# Side-chain replacements in a minibinder against an ArsR family regulator

The starting design was a 91-residue helical minibinder, modelled against an ArsR family transcriptional regulator from Negativicutes. All structures and binding outcomes described here were predicted computationally, and none was measured experimentally.

Target sequence: MTTLEGHASREIRGRIMKILKLNYPQQTGDKLIAEILLDAQYSTSPAAVETHLIYLREKGYITLEEAECLGVSRKLAKLLPKGIDLIEGNIPQDVGVDLDG

Starting design: SPRWERNAREFLEIMRLARKQEISIEEFKERGLDLIKNLSEKEFRLALKYVMERAPLGFSVSKQEGSLPEIKQRMVEAAAFVVELRIAYLQ

The two are predicted to dock like this:
């Protein structure tokens, strides 16, 4: 059983989606997402956030773009229309993304 | 330590204060710009890198070119954006 299928992971992925909606249509960096989740007292790490972002990209909910400035790397996430539709209830809910928590 | 490094550390501290709402976002922007506006281009790039290594900044700092004063203003705006988003999410 992988950590990607745990209850906490599904809740964190739902929170990531809400963070991206809050900042839409601007891209949001992976490190900023991690800081926001830690502010809200979720138990997570930058590495775990990257894993969740990859999961959400593979599901078609977000794009990820790599960026570098002055030698500092970031992964920039943004909702795709399917991700917006998921948040807004326009498509069936995804058990891997707990938006209610 | 060099002026640029002391100013970068203070920039991070006032970001922390603004996130905690101990100073206003407007006060953060004013003090933040004061810390960097008189840095040389070399000093500014060192300060910006120092801050970026230790705190997230908005995307705008990385993709636009312009005069040094414009780039400095974008750093302040990118930091203010992050502070505002962190505050907004918690509300």
């Amino acid at each position: 059983m992988t950590t990607l299928e745990g209850h906490a992971s599904r809740e964190i992925r739902g929170r990531i989606m809400k963070i991206l909606k809050l900042n839409y249509p601007q891209q949001t960096g992976d490190k900023l997402i991690a800081e926001i989740l830690l502010d809200a007292q979720y138990s997570t790490s930058p590495a775990a956030v990257e894993t969740h972002l990859i999961y959400l990209r593979e599901k078609g909910y977000i794009t990820l773009e790599e960026a570098e400035c002055l030698g500092v790397s970031r992964k920039l996430a943004k909702l795709l229309p399917k991700g917006i539709d998921l948040i807004e209830g326009n498509i069936p809910q995804d058990v891997g993304v707990d938006l209610d928590g | 330590s060099p002026r640029w490094e002391r100013n970068a550390r203070e920039f991070l501290e006032i970001m922390r204060l603004a996130r905690k709402q101990e100073i206003s976002i407007e006060e953060f922007k004013e003090r933040g710009l004061d810390l960097i506006k008189n840095l040389s281009e070399k000093e500014f790039r060192l300060a910006l890198k120092y801050v970026m290594e230790r705190a997230p900044l908005g995307f705008s700092v990385s993709k636009q070119e312009g005069s040094l004063p414009e780039i400095k203003q974008r750093m302040v705006e990118a930091a203010a954006f992050v502070v505002e988003l962190r505050i907004a999410y918690l509300q």

The binder's fourth helix lay against a helical patch formed by target Ile19, Leu22, Asn23, Leu32 and Ile36, with salt bridges to target Glu35 and Asp39. Its third helix met target Cys69, Leu70 and Val72, and the loop between these helices reached target Leu32, Glu35, Cys69, Arg74 and Leu76. Each variant was made from, and compared with, the best design so far.

## 1. Lys49→Val

Binder Lys49, in helix 3, rested on target Leu70 and hydrogen-bonded to its backbone. With valine, predicted affinity fell sharply. The binder could no longer be placed reliably, perhaps because a short, nonpolar side chain cannot supply lysine's reach or hydrogen bonding.

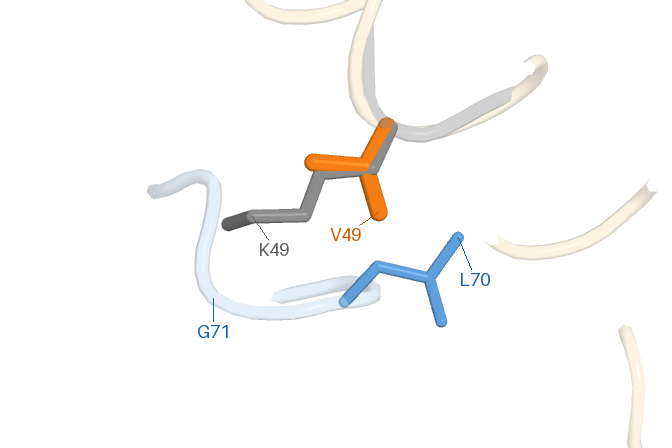
Lys49→Val laid onto the earlier pose, with the old side chain gray, the new one orange, and target Leu70 and Gly71 blue. The close-ups each come from a single predicted structure, whose polar contacts are dashed; the text counts only contacts that most of the models share.

## 2. Pro56→Glu

Pro56, in the binder loop, sat against target Leu32 and Glu35. The glutamate variant ranked far worse. Its binding position was uncertain; losing proline may have loosened the loop, and target Glu35 may have repelled the added charge.

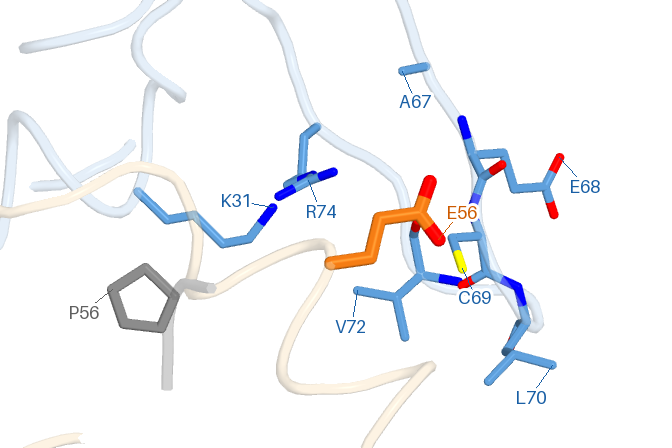
Pro56→Glu laid onto the earlier pose, with target residues including Lys31, Cys69 and Arg74.

## 3. Glu53→Lys

Binder Glu53, in helix 3, only grazed target Val72. Reversing its charge was expected to reduce affinity. No dependable arrangement of the complex emerged, and so marginal an original contact did not explain the loss.

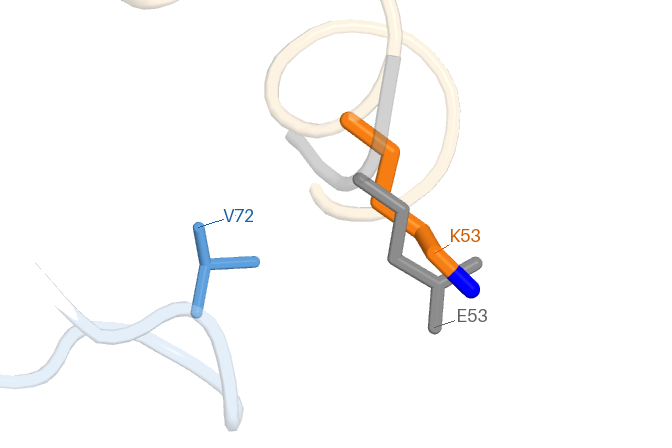
Glu53→Lys beside target Val72.

## 4. Ala55→Ser

Ala55, in the binder loop, had no consistent contact with the target. Predicted affinity was far higher with serine, and the replacement was carried forward. Ser55 formed a backbone hydrogen bond with target Arg74, while binder Arg45 and Met52 gained contact with target Leu70. The small polar residue may have helped seat both the loop and helix 3.

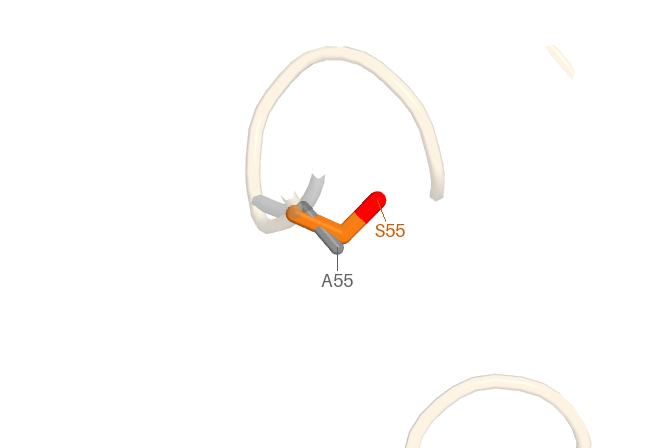
Ala55→Ser, with no target residue near enough to be drawn.

## 5. Leu85→Tyr

Binder Leu85, in helix 4, nestled among target Leu22, Asn23, Leu32 and Ile36. Tyrosine made the design less likely to bind, by the model. It kept those neighbours, reached target Ile19 and hydrogen-bonded to that residue's backbone, but binder Tyr89 lost contact with target Ala40. The ring was possibly too bulky for the helix to sit as before.

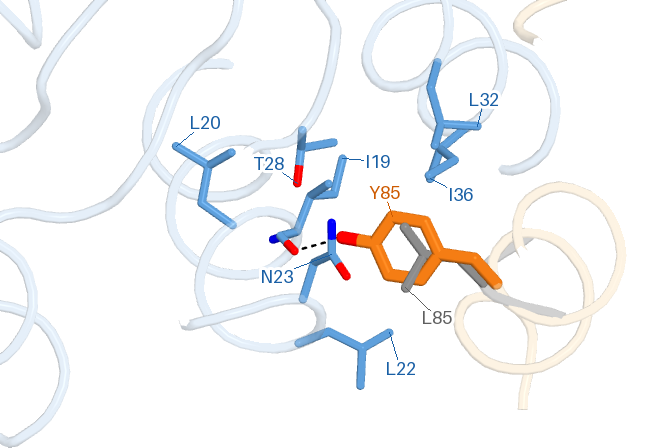
Leu85→Tyr among target residues including Ile19, Leu22, Asn23, Leu32 and Ile36.

## 6. Ser62→Glu

Ser62, in the binder loop, had initially touched target Cys69 and Arg74 but had no regular partner in the best design so far. Glutamate left predicted affinity about the same and was not kept. It merely brushed target Cys69 and Leu70, suggesting a peripheral position.

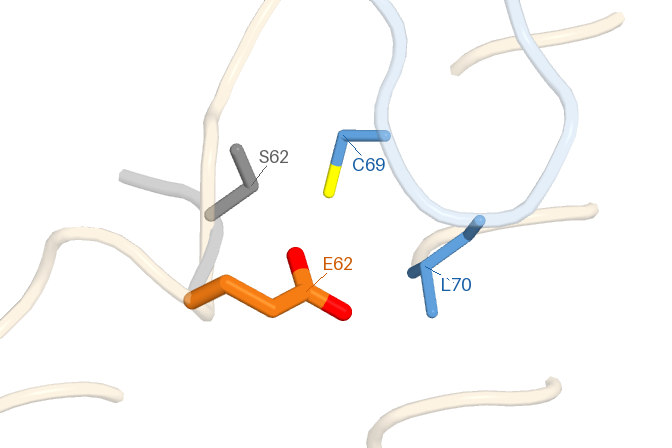
Ser62→Glu near target Cys69 and Leu70, with the earlier binder laid onto the new pose.

## 7. Ser60→Asp

Ser60, in the same binder loop, made no persistent target contact. The aspartate variant ranked about equally and was set aside. Asp60 met target Cys69 and binder Val61 met target Leu70, but binder Met52, Ser55 and Leu57 lost their backbone hydrogen bonds with target Arg74. Gains and losses may have cancelled.

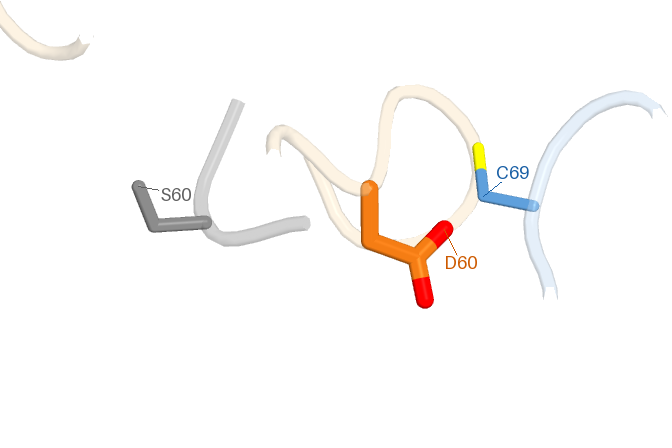
Ser60→Asp near target Cys69, with the earlier binder laid onto the new pose.

## 8. Pro56→Phe

Binder Pro56 now lay against target Lys31, Leu32 and Glu35. Phenylalanine was expected to reduce affinity greatly. As with glutamate, the model found no convincing placement, which suggested that proline's compact shape or backbone constraint mattered more than hydrophobicity.

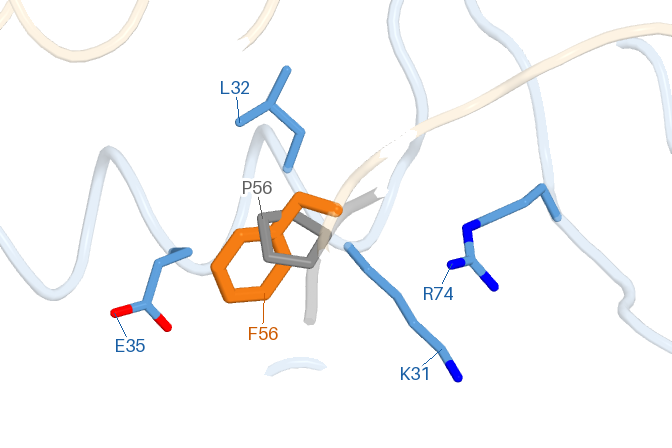
Pro56→Phe with target Lys31, Leu32, Glu35 and Arg74.

## 9. Phe81→Ser

Binder Phe81, in helix 4, leaned on target Asn23. Predicted affinity rose with serine, which was retained alongside Ser55. Ser81 had no stable target contact, although binder Glu53 gained a backbone hydrogen bond with target Lys31. Removing a large nonpolar ring from a polar edge may have let the binder settle more comfortably.

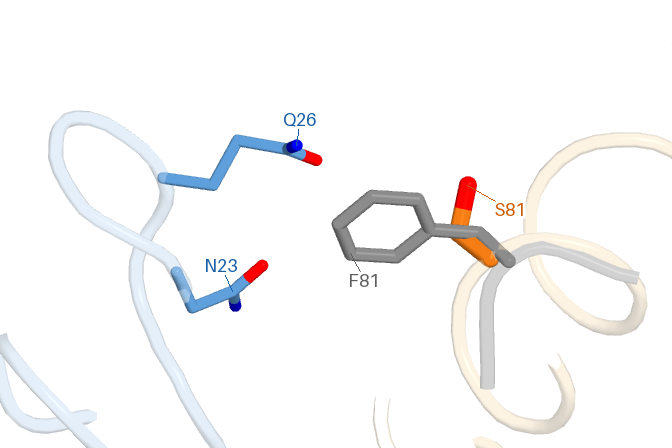
Phe81→Ser with target Asn23 and Gln26.

## 10. Pro56→Phe

With Ser81 in place, binder Pro56 still touched target Lys31, Leu32 and Glu35. Phenylalanine ranked far worse in this background too. It contacted the same residues and binder Arg86 gained packing against target Glu35, but the bond between binder Glu53 and target Lys31 disappeared. Keeping the neighbours apparently could not make up for losing proline's geometry.

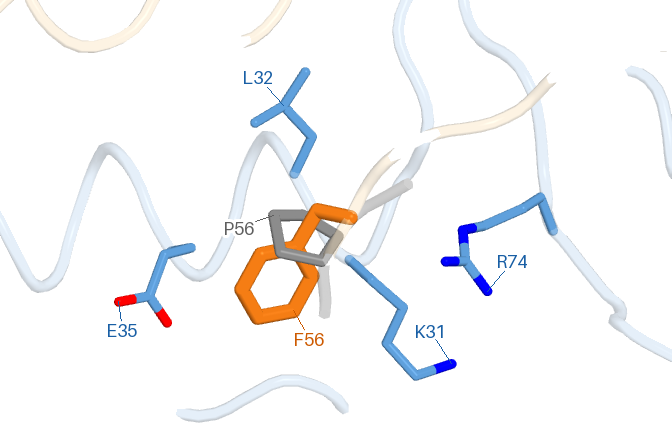
Pro56→Phe among target Lys31, Leu32, Glu35 and Arg74.

## 11. Val82→Phe

Binder Val82, in helix 4, abutted target Leu32. Predicted affinity was much lower with phenylalanine. The ring still touched that leucine, but binder Met52 lost contact with target Leu70 and binder Glu53 lost its bond to target Lys31. The extra bulk probably shifted the binder away from its fit elsewhere.

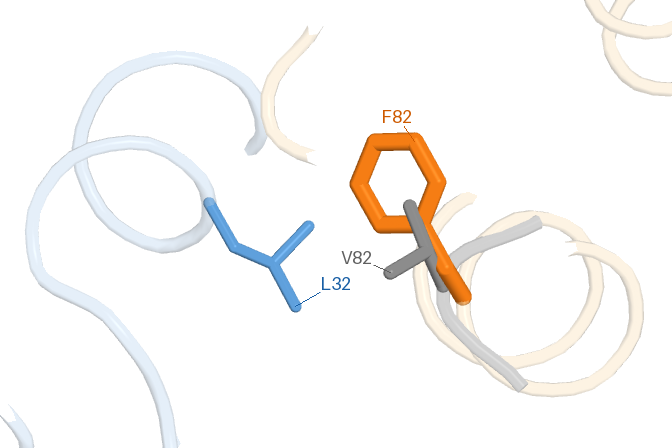
Val82→Phe beside target Leu32.

## 12. Gly58→Tyr

Gly58, in the binder loop, made only glancing contact with target Arg74. Tyrosine was expected to enhance affinity and joined the best design so far. It spread across target Ala67, Glu68, Cys69, Arg74 and Leu76 and hydrogen-bonded to the backbone of target Glu68 and Cys69. Binder Val61 also took over from Phe59 against target Cys69. Covering strand surface that glycine had left open likely accounted for the gain.

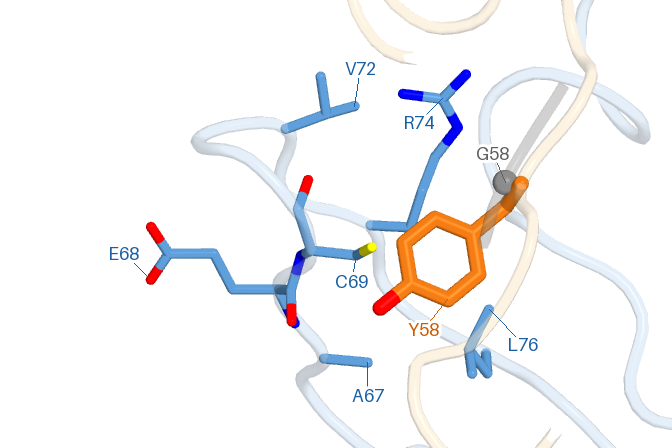
Gly58→Tyr with target Ala67, Glu68, Cys69, Val72, Arg74 and Leu76.

## 13. Arg19→Glu

Binder Arg19, in helix 1, formed a salt bridge with target Asp39. Glutamate scarcely changed the ranking, so arginine stayed. The bridge vanished, and another appeared between binder Lys63 and target Glu65. The original may have been dispensable because binder Arg86 also paired with target Asp39.

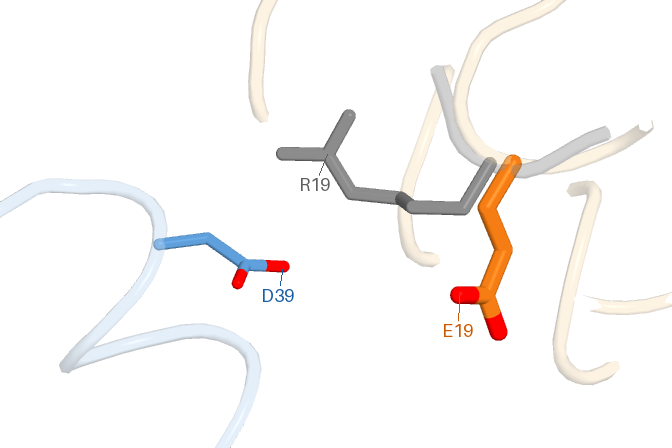
Arg19→Glu with target Asp39.

## 14. Arg45→Met

Binder Arg45, in helix 3, lay along target Leu70. Predicted affinity held steady with methionine, which was not adopted. Met45 preserved the contact, and binder Lys63 again paired with target Glu65. The position seemed to contribute through nonpolar packing rather than charge.

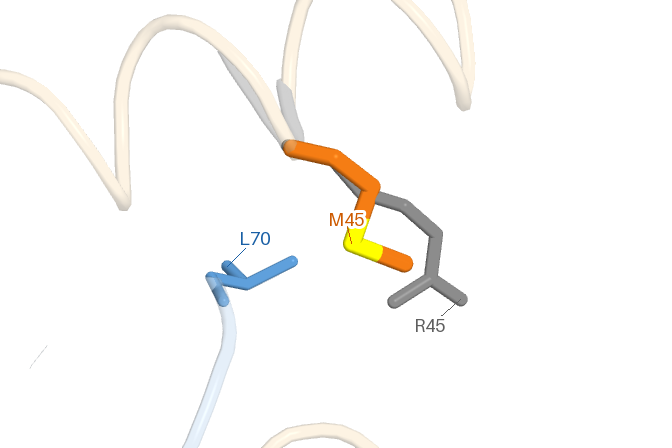
Arg45→Met beside target Leu70.

## 15. Glu53→Gln

Binder Glu53 by now only skimmed target Lys31 and Val72. The glutamine variant was about as likely to bind, by the model, and was not kept. Gln53 made a backbone hydrogen bond with target Lys31, and binder Lys63 bridged to target Glu65. Binder Lys49 and Tyr58, however, lost their bonds to target Leu70 and Cys69, respectively. Negative charge thus appeared unnecessary here, and the earlier lysine may have been repelled by target Lys31.

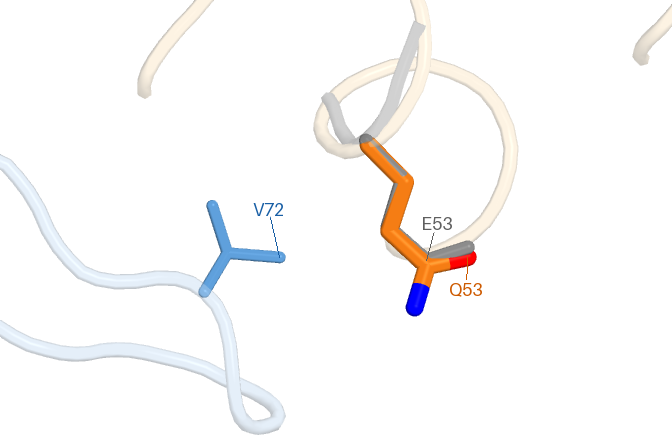
Glu53→Gln beside target Val72.

## 16. Leu90→Asp

Binder Leu90, near the end of helix 4, touched target Asp39 and Ala40. Aspartate gave a similar predicted affinity, and leucine remained. Asp90 hardly reached target Asp39, binder Lys63 paired with target Glu65, and binder Tyr58 lost its bond to target Cys69. Exposure to solvent at the helix end may have made the charge tolerable.

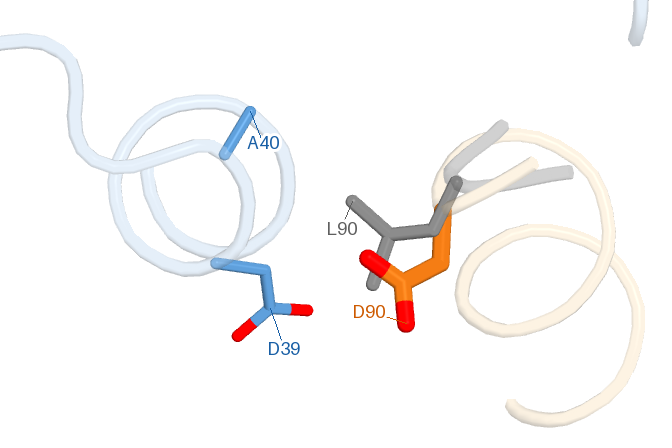
Leu90→Asp with target Asp39 and Ala40.

## 17. Tyr89→Leu

Binder Tyr89, in helix 4, covered target Ile19, Leu22, Ile36 and Ala40. Leucine ranked roughly level with it and was not carried forward. Leu89 kept all these contacts except target Ala40, which binder Leu90 also lost, and added a backbone hydrogen bond with target Arg15. An aliphatic side chain appeared sufficient for this nonpolar patch.

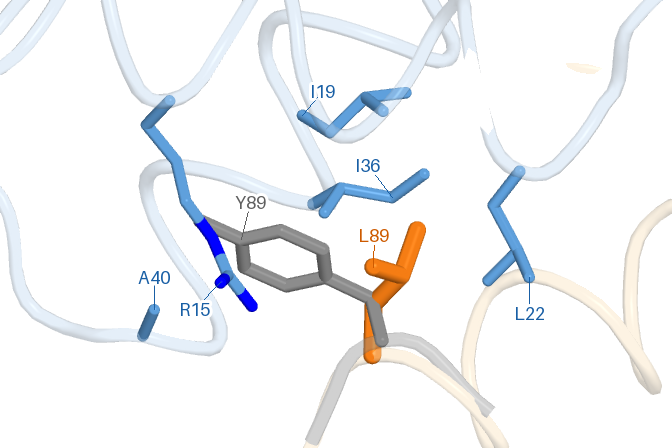
Tyr89→Leu with target Arg15, Ile19, Leu22, Ile36 and Ala40.

## 18. Tyr58→Phe

Binder Tyr58 lay across the target strands, hydrogen-bonded to the backbone of target Glu68 and Cys69. Removing its hydroxyl left predicted affinity essentially unchanged, and tyrosine was retained. Phe58 lost those bonds but kept the packing and also reached target Val72. The advantage over glycine therefore probably came mainly from the ring.

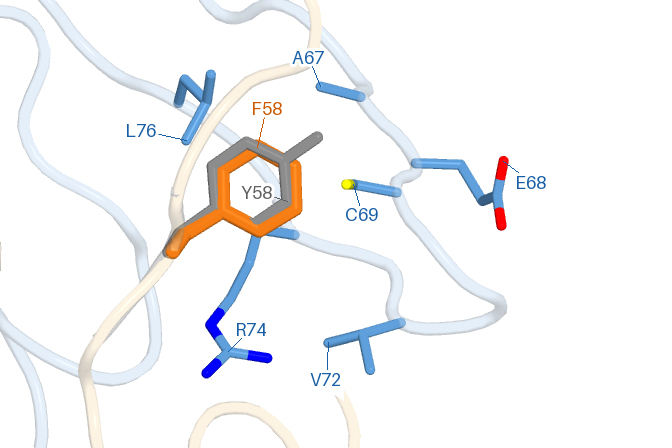
Tyr58→Phe with target Ala67, Glu68, Cys69, Val72, Arg74 and Leu76.

## 19. Leu85→Ile

Binder Leu85 still sat among target Leu22, Asn23, Leu32 and Ile36. Isoleucine made no appreciable difference to the ranking and was not kept. It touched the same residues, consistent with a site that accepts leucine-sized side chains more readily than tyrosine.

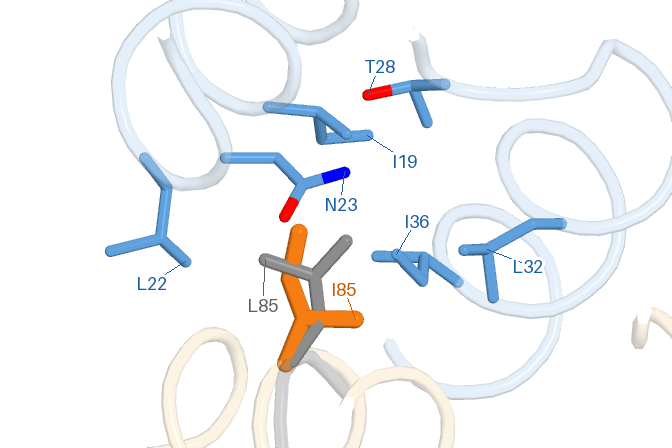
Leu85→Ile with target Ile19, Leu22, Asn23, Thr28, Leu32 and Ile36.

## The final design and what the predictions favored

The best design overall carried Ala55→Ser + Gly58→Tyr + Phe81→Ser and ranked far better than the start, with a confidently predicted interface.

Final design: SPRWERNAREFLEIMRLARKQEISIEEFKERGLDLIKNLSEKEFRLALKYVMERSPLYFSVSKQEGSLPEIKQRMVEAAASVVELRIAYLQ

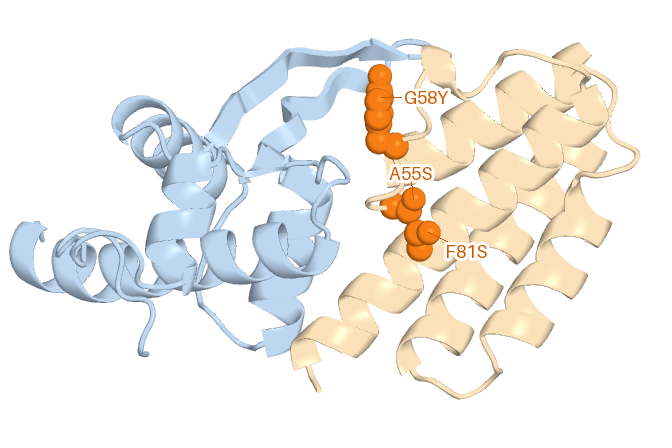
The final complex, with the target pale blue, the binder pale orange and the side chains that differ from the start as orange spheres.

The predictions favored a binder that engaged both the target's strands and its helical patch. In the binder loop, this meant serine at 55, proline at 56 and an aromatic ring at 58, arranged around target Arg74. In helix 3, Lys49 was preferred to valine against target Leu70. Helix 4 did best with compact valine at 82, leucine or isoleucine at 85, and tyrosine or leucine at 89 against the nonpolar patch. Small, polar serine suited position 81, and binder Arg86, never varied, paired with target Glu35 and Asp39.

Binder positions 19, 45, 60, 62 and 90 each tolerated the one replacement tried. The predictions argued against replacing Pro56, putting a positive charge at 53, or placing aromatic bulk at 81, 82 or 85, even where the larger side chain made additional contacts.